# Editing a minibinder against a Pantoea peptidylprolyl isomerase

The target is a peptidylprolyl isomerase from Pantoea, a member of the enzyme class that interconverts cis and trans peptide bonds before proline.

Target sequence: MNQSDVLKMELESGTVTIQLFSDLAPRHVERIKALVQAGFYEGMPFARVMKDFMVQTGDPVKVSRAGHWRLPVLDAEFSSLPFERGTVGMARSKHPNSATHQFFITTSRAKYLDQKYTVFGKVADGMQFVEQLHYGEHETGAVANPEKIKRLILA

Starting 69-residue binder: MTREQLKSIMPDEVDAEENLEEIERMVEAAAEGRKNESMAIMMELAPDPEDDMEFLIKVKRRLDKYLRQ

On the target, the site combines strand residues R48, M50, F53, M54 and F104 with helical Y112 and L113, and loops carrying K94, Y117 and G136 through G141. The binder meets it with helix 3, helix 4 and the loop between them.

All structures and binding changes here are computed, and none has been confirmed by measurement. Each mutant is compared with the template, the best design so far. Edits always refer to binder residues.

## Q5E + N19K

Q5E + N19K is predicted to bind about as tightly as the template. Neither position had a steady contact before, and afterward the binder's K19 only grazes target K94. The modelled pose changes without a clear benefit, so the starting design remains the template.

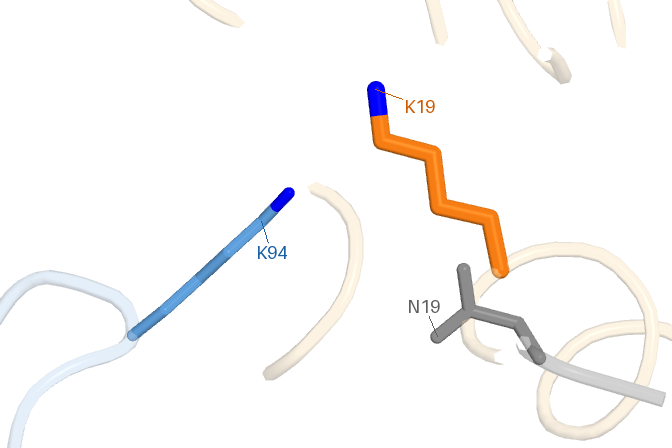
N19K near target K94, with the old binder laid onto the new pose; old side chains are gray, new ones orange and target residues blue. Here and below, any dashes link polar atoms that lie close in one sampled model; only those that persist from model to model count as bonds in the text.

## P49V + D52P + E54K + R61K

This mutant is predicted to bind more tightly, and it becomes the template. The binder's V49, like the proline it replaces, barely reaches target K94. Binder positions 52 and 54 give up salt bridges to target K94 and R48, but still rest against K94 and T140, respectively. Binder K61 keeps the arginine's hydrogen bonds to the backbone of target G136 and H138 and adds packing against H138, while binder I57 picks up target M54.

Proline often suits the start of a helix, so D52P may steady helix 4, though no single edit can take the credit.

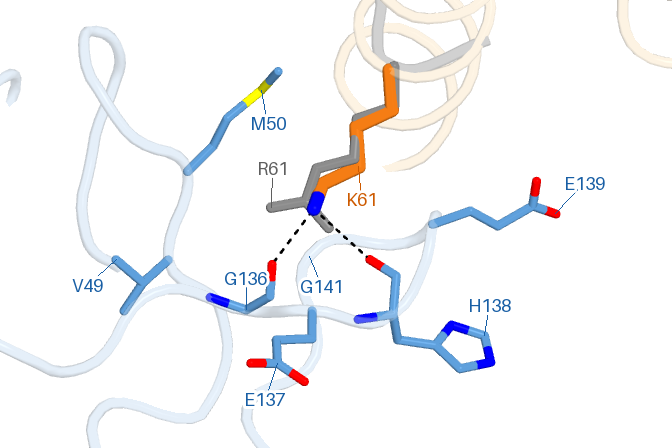
R61K with target M50 and the loop around G136, H138 and E139.

## L63I

L63I is predicted to bind more weakly and is dropped. Neither side chain holds a steady target contact, yet binder I57 loses target M54, and binder K61 loses its hydrogen bond to target H138. Isoleucine branches close to the backbone and may subtly shift helix 4.

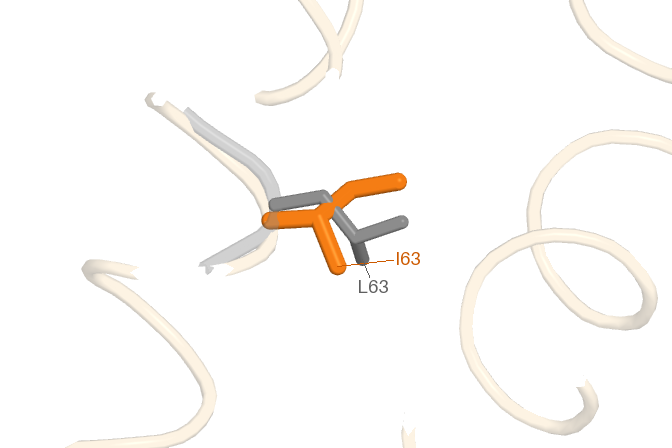
L63I, with no target residue close enough to draw.

## D51L + I57T

Predicted binding is much weaker for D51L + I57T, so the template stays. The mutant has no reliable pose to inspect. In the template, binder D51 pairs with target R48, and binder I57 lies against target R48, M50, F53, M54 and T140. Removing the charge or putting a hydroxyl into that greasy patch could each be costly.

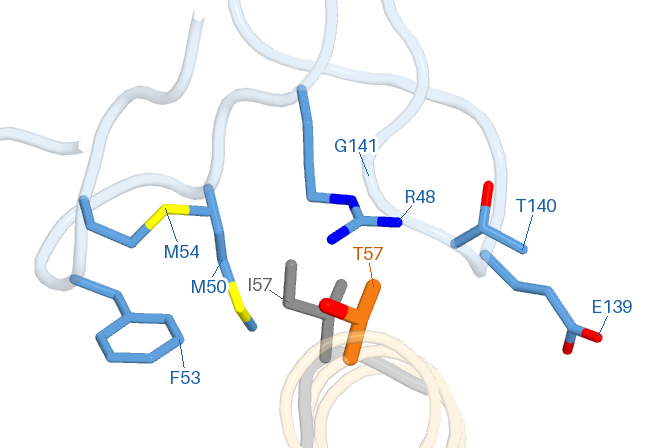
I57T laid onto the template's pose, near target R48, M50, F53 and T140.

## E50D

E50D is predicted to bind more tightly and is carried forward. Both residues make the same backbone-to-backbone hydrogen bond with target K94, so the contacts don't explain the gain. Perhaps the shorter acid holds the binder's loop in a better shape.

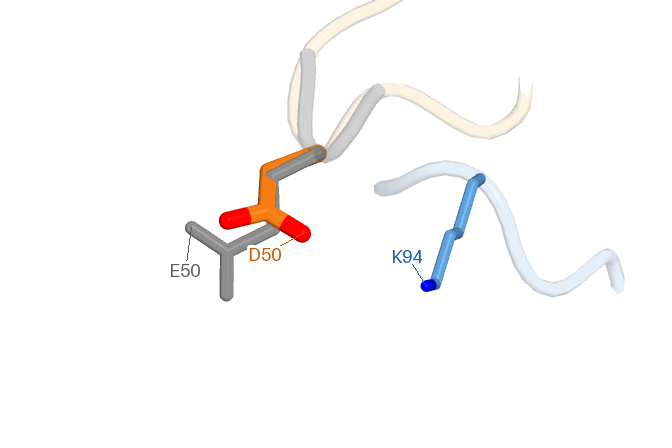
E50D beside target K94.

## K35P + N36K + D51E + I57V

This combination is predicted to bind much more weakly and is discarded. Its placement on the target is uncertain. In the template, binder K35 hydrogen-bonds to target D52 and S108, binder N36 to target K111, and binder D51 pairs with target R48. Binder I57 covers the patch around target M50 and F53. A proline within helix 3 or a lysine facing target K111 might be responsible, but the effects cannot be separated.

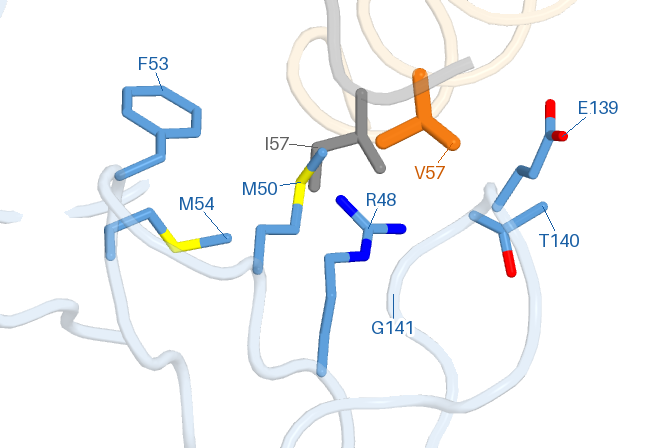
I57V with target R48, M50, F53 and T140.

## M39D + P47D

The prediction for M39D + P47D is tighter binding, making it the new template. Binder D39 lies against target Y112 as the methionine did, and binder D47 now brushes target K94.

More changes elsewhere. Binder D50 gains a salt bridge to target K94, and binder K60 gains packing on target F53 and a hydrogen bond to Y112. Binder K35 and N36 lose their hydrogen bonds. The trade suggests that the loop and helix 4 matter more than those helix 3 contacts.

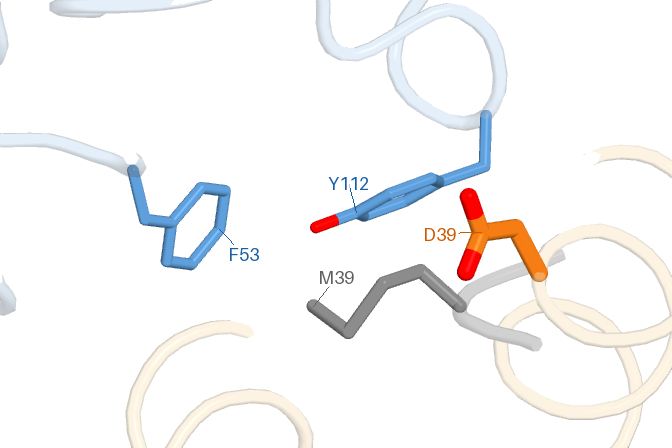
M39D near target F53 and Y112.

## D47S + D48M + K54M + I57L

These edits together are predicted to bind much more weakly and are not kept. Binder positions 47 and 48 still only skim target K94, and position 54 stays on target T140. Binder L57, however, loses target R48 and F53, while binder K60 loses target M50 and F53 and binder K58 loses T140. Leucine's shape may seat the helix less well, and removing acids near target K94 could add to the cost.

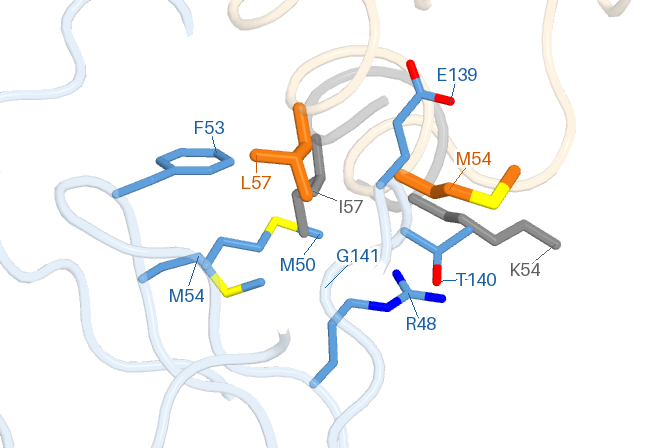
I57L and K54M near target R48, M50, F53 and T140.

## V49A

V49A is predicted to bind more weakly, so valine stays. Both side chains hardly touch target K94, but the neighboring binder D50 loses its salt bridge to that lysine. The bulkier valine may help shape the loop.

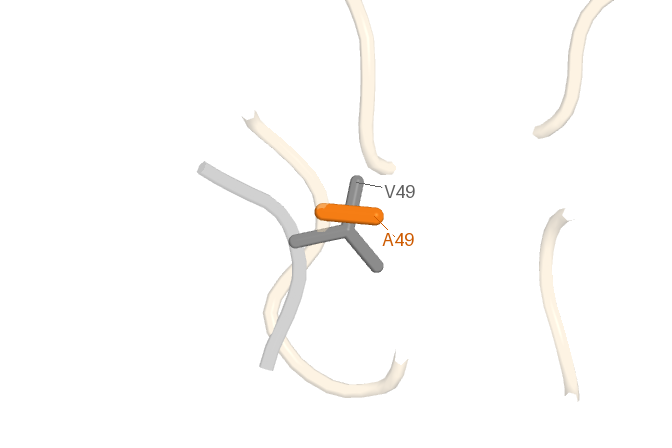
V49A, with no target residue within drawing range.

## N36F + D39F + D50Q + D64R

Here the predicted binding is much weaker, and the template is unchanged. No convincing pose emerges. The template's D39 rests on target Y112 and its D50 pairs with target K94, whereas its N36 and D64 only graze target K111 and M50. The new rings may crowd the interface, and glutamine cannot form a salt bridge.

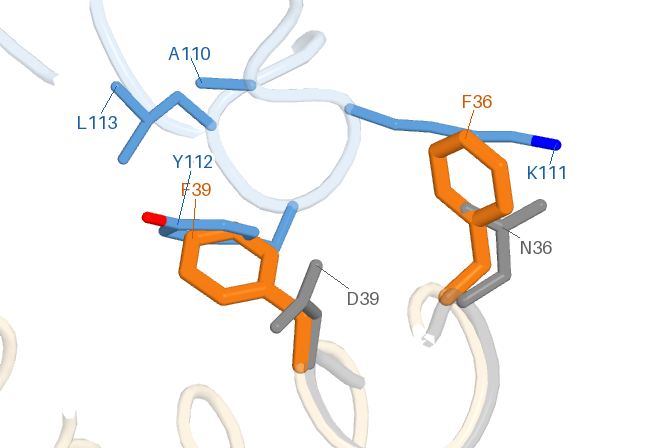
N36F and D39F laid onto the template's pose, near target K111, Y112 and L113.

## D39P + D47E

D39P + D47E is predicted to bind more weakly and is set aside. Binder position 39 still meets target Y112, position 47 still skims target K94, and binder L56 even gains target F53. The contacts leave the loss unexplained, although a proline could strain helix 3.

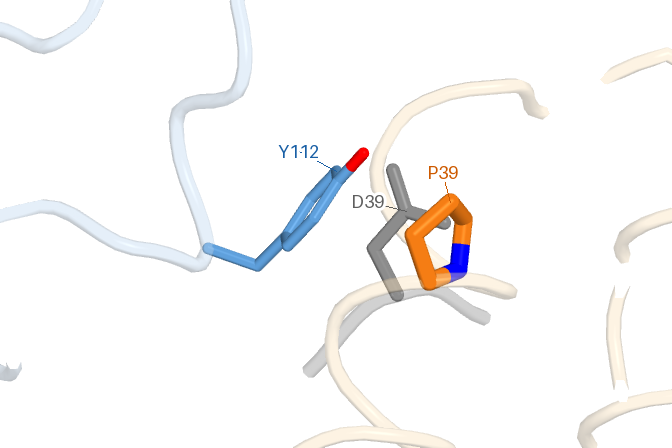
D39P against target Y112.

## D51P + L56V + K60P + K61L

This mutant is predicted to bind much more weakly and goes no further. It lacks a dependable pose. The template uses D51 to pair with target R48, L56 and K60 to contact target Y112, and K61 to hydrogen-bond to the backbone of target G136 and H138. Leucine's side chain cannot make those bonds, and a mid-helix proline probably distorts helix 4.

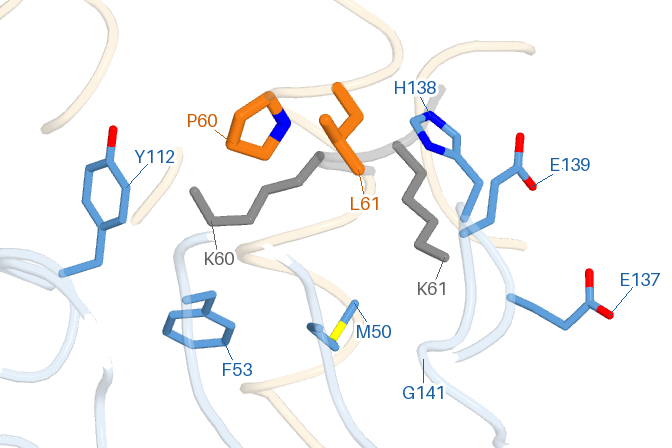
K60P and K61L near target M50, F53, Y112, H138 and E139.

## D50E + M53P

D50E + M53P is also predicted to bind much more weakly and is rejected. No pose can be assigned with confidence. The template's M53 reaches among target F53, M54, F104, L113 and Y117, a hydrophobic pocket that proline is probably too short to fill. D50E also undoes an earlier gain, so the blame may be shared.

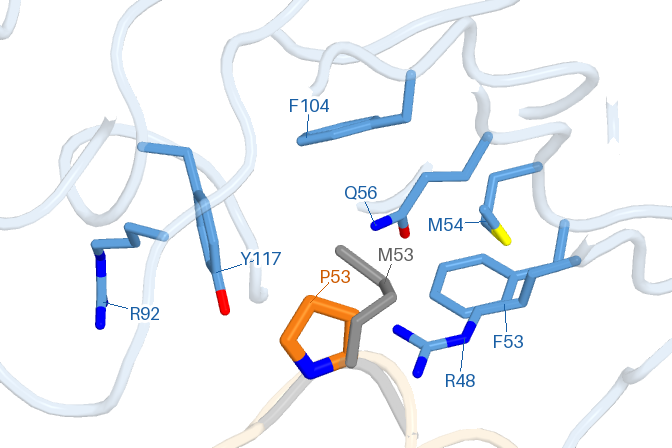
M53P laid onto the template's pose, among target F53, M54, F104 and Y117.

## K54E

K54E is predicted to bind more tightly and becomes the template. Both side chains lie against target T140, and the starting glutamate's salt bridge to target R48 does not return. An acid may simply suit the neighborhood of that arginine better than a lysine does. This reversal suggests that the earlier mutant containing E54K owed its gain to its other edits.

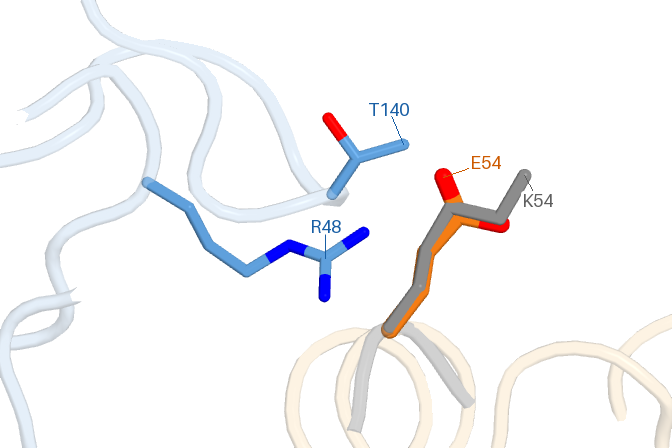
K54E near target R48 and T140.

## Q5E + N36D + A40E + I57L

Predicted binding is weaker for this set, which is not adopted. Binder position 5 stays out of contact, position 40 still grazes target Y112, and binder D36 gains a salt bridge to target K111. Binder L57 swaps target G141 for M54, while binder K61 loses target M50 and its hydrogen bonds to G136 and H138. As before, leucine at 57 coincides with lost contacts farther along helix 4, hinting at a poorer fit.

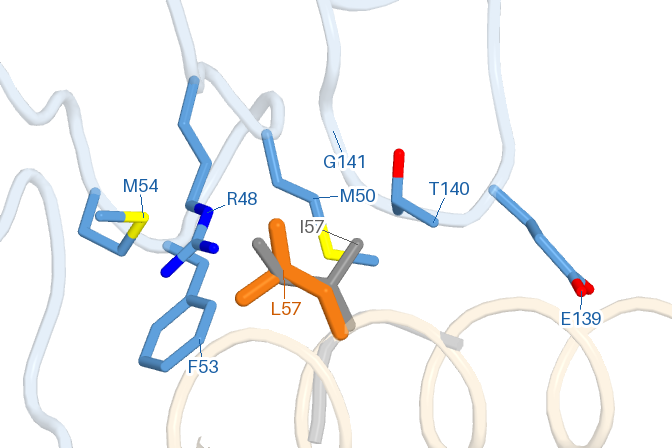
I57L among target R48, M50, F53, M54, T140 and G141.

## D39E + P52E + K58R + K61R

This mutant is predicted to bind much more weakly, so the template holds. Binder E39 stays on target Y112. Binder E52 trades the proline's packing on target S93 and K94 for a salt bridge to R92 and a hydrogen bond to Y117. Binder R58 adds a salt bridge to target E139, and binder R61 keeps its hydrogen bonds but loses target M50. The new polar contacts may not repay the lost packing and the proline's rigidity.

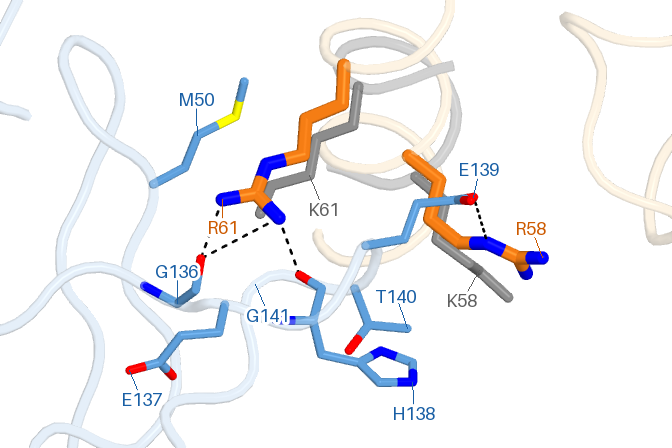
K58R and K61R near target M50, G136, H138, E139 and T140.

## D50Q

D50Q is predicted to bind more weakly, so aspartate stays. The backbone hydrogen bond to target K94 survives, and the contacts show no cause. Since glutamate also fares worse than aspartate, side-chain length may matter here, possibly along with charge.

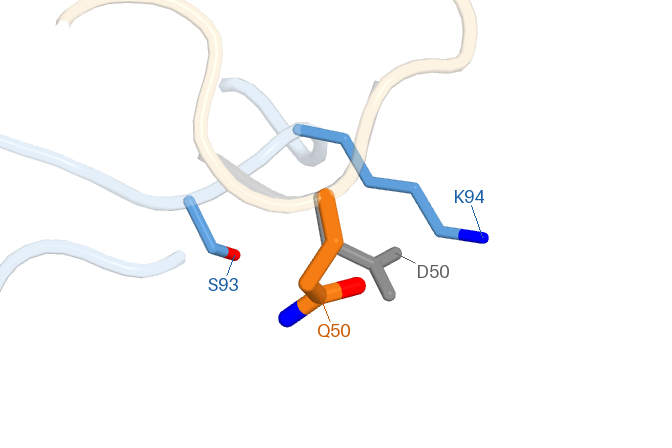
D50Q beside target S93 and K94.

## I57V

I57V is predicted to bind about as tightly as the template, which is retained. The binder's valine loses target R48 and G141 but keeps M50, F53 and T140, apparently enough. The large loss in the earlier mutant containing I57V therefore probably involved its other edits.

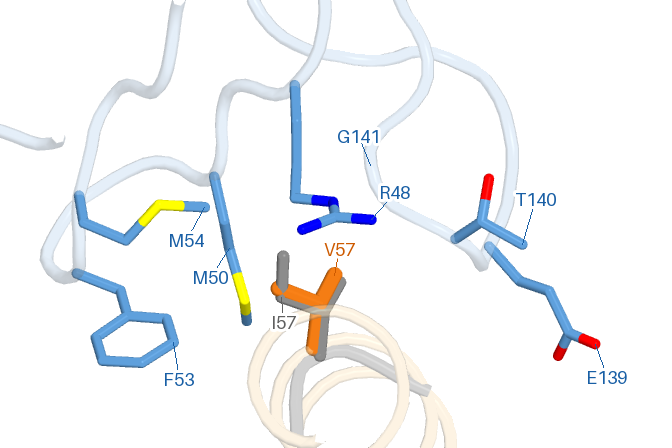
I57V near target R48, M50, F53, T140 and G141.

## What this target wants from a binder

The best design carries M39D + P47D + P49V + E50D + D52P + R61K, with the original E54 restored. It is predicted to bind much more tightly than the starting design, with a confidently modelled interface.

Final sequence: MTREQLKSIMPDEVDAEENLEEIERMVEAAAEGRKNESDAIMMELADDVDDPMEFLIKVKKRLDKYLRQ

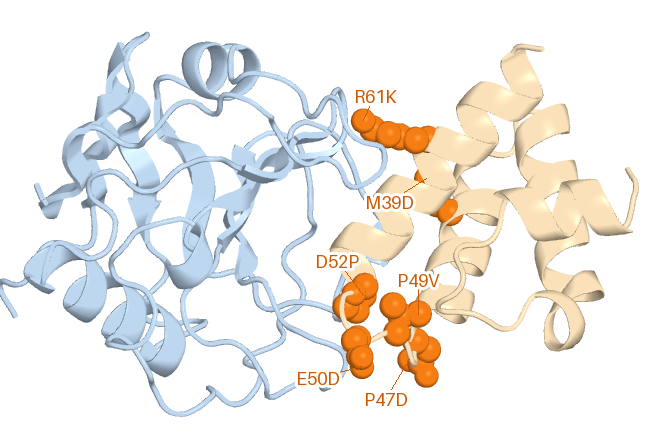
The final complex, with the target in pale blue, the binder in pale orange and side chains that differ from the start as orange spheres.

The predictions favor a hydrophobic core on helix 4. Binder M53 sits among target F53, M54, F104 and Y117, and binder position 57 takes isoleucine or valine against target M50, F53 and T140. Beyond that core, binder K60 packs and hydrogen-bonds at target Y112, binder K61 reaches the backbone of target G136 and H138, and binder K58 and R62 meet target E139.

Around the binder's loop, they favor V49, a short acid at 50 beside target K94, D51 paired with target R48, P52 to open the helix, and glutamate over lysine at 54.

They argue against isoleucine at binder position 63 and, less directly because other edits came along, against leucine or threonine at 57 and proline at 35, 39, 51, 53 or 60. Extra salt bridges do not improve predicted binding in the mutants that also lose packing along helix 4.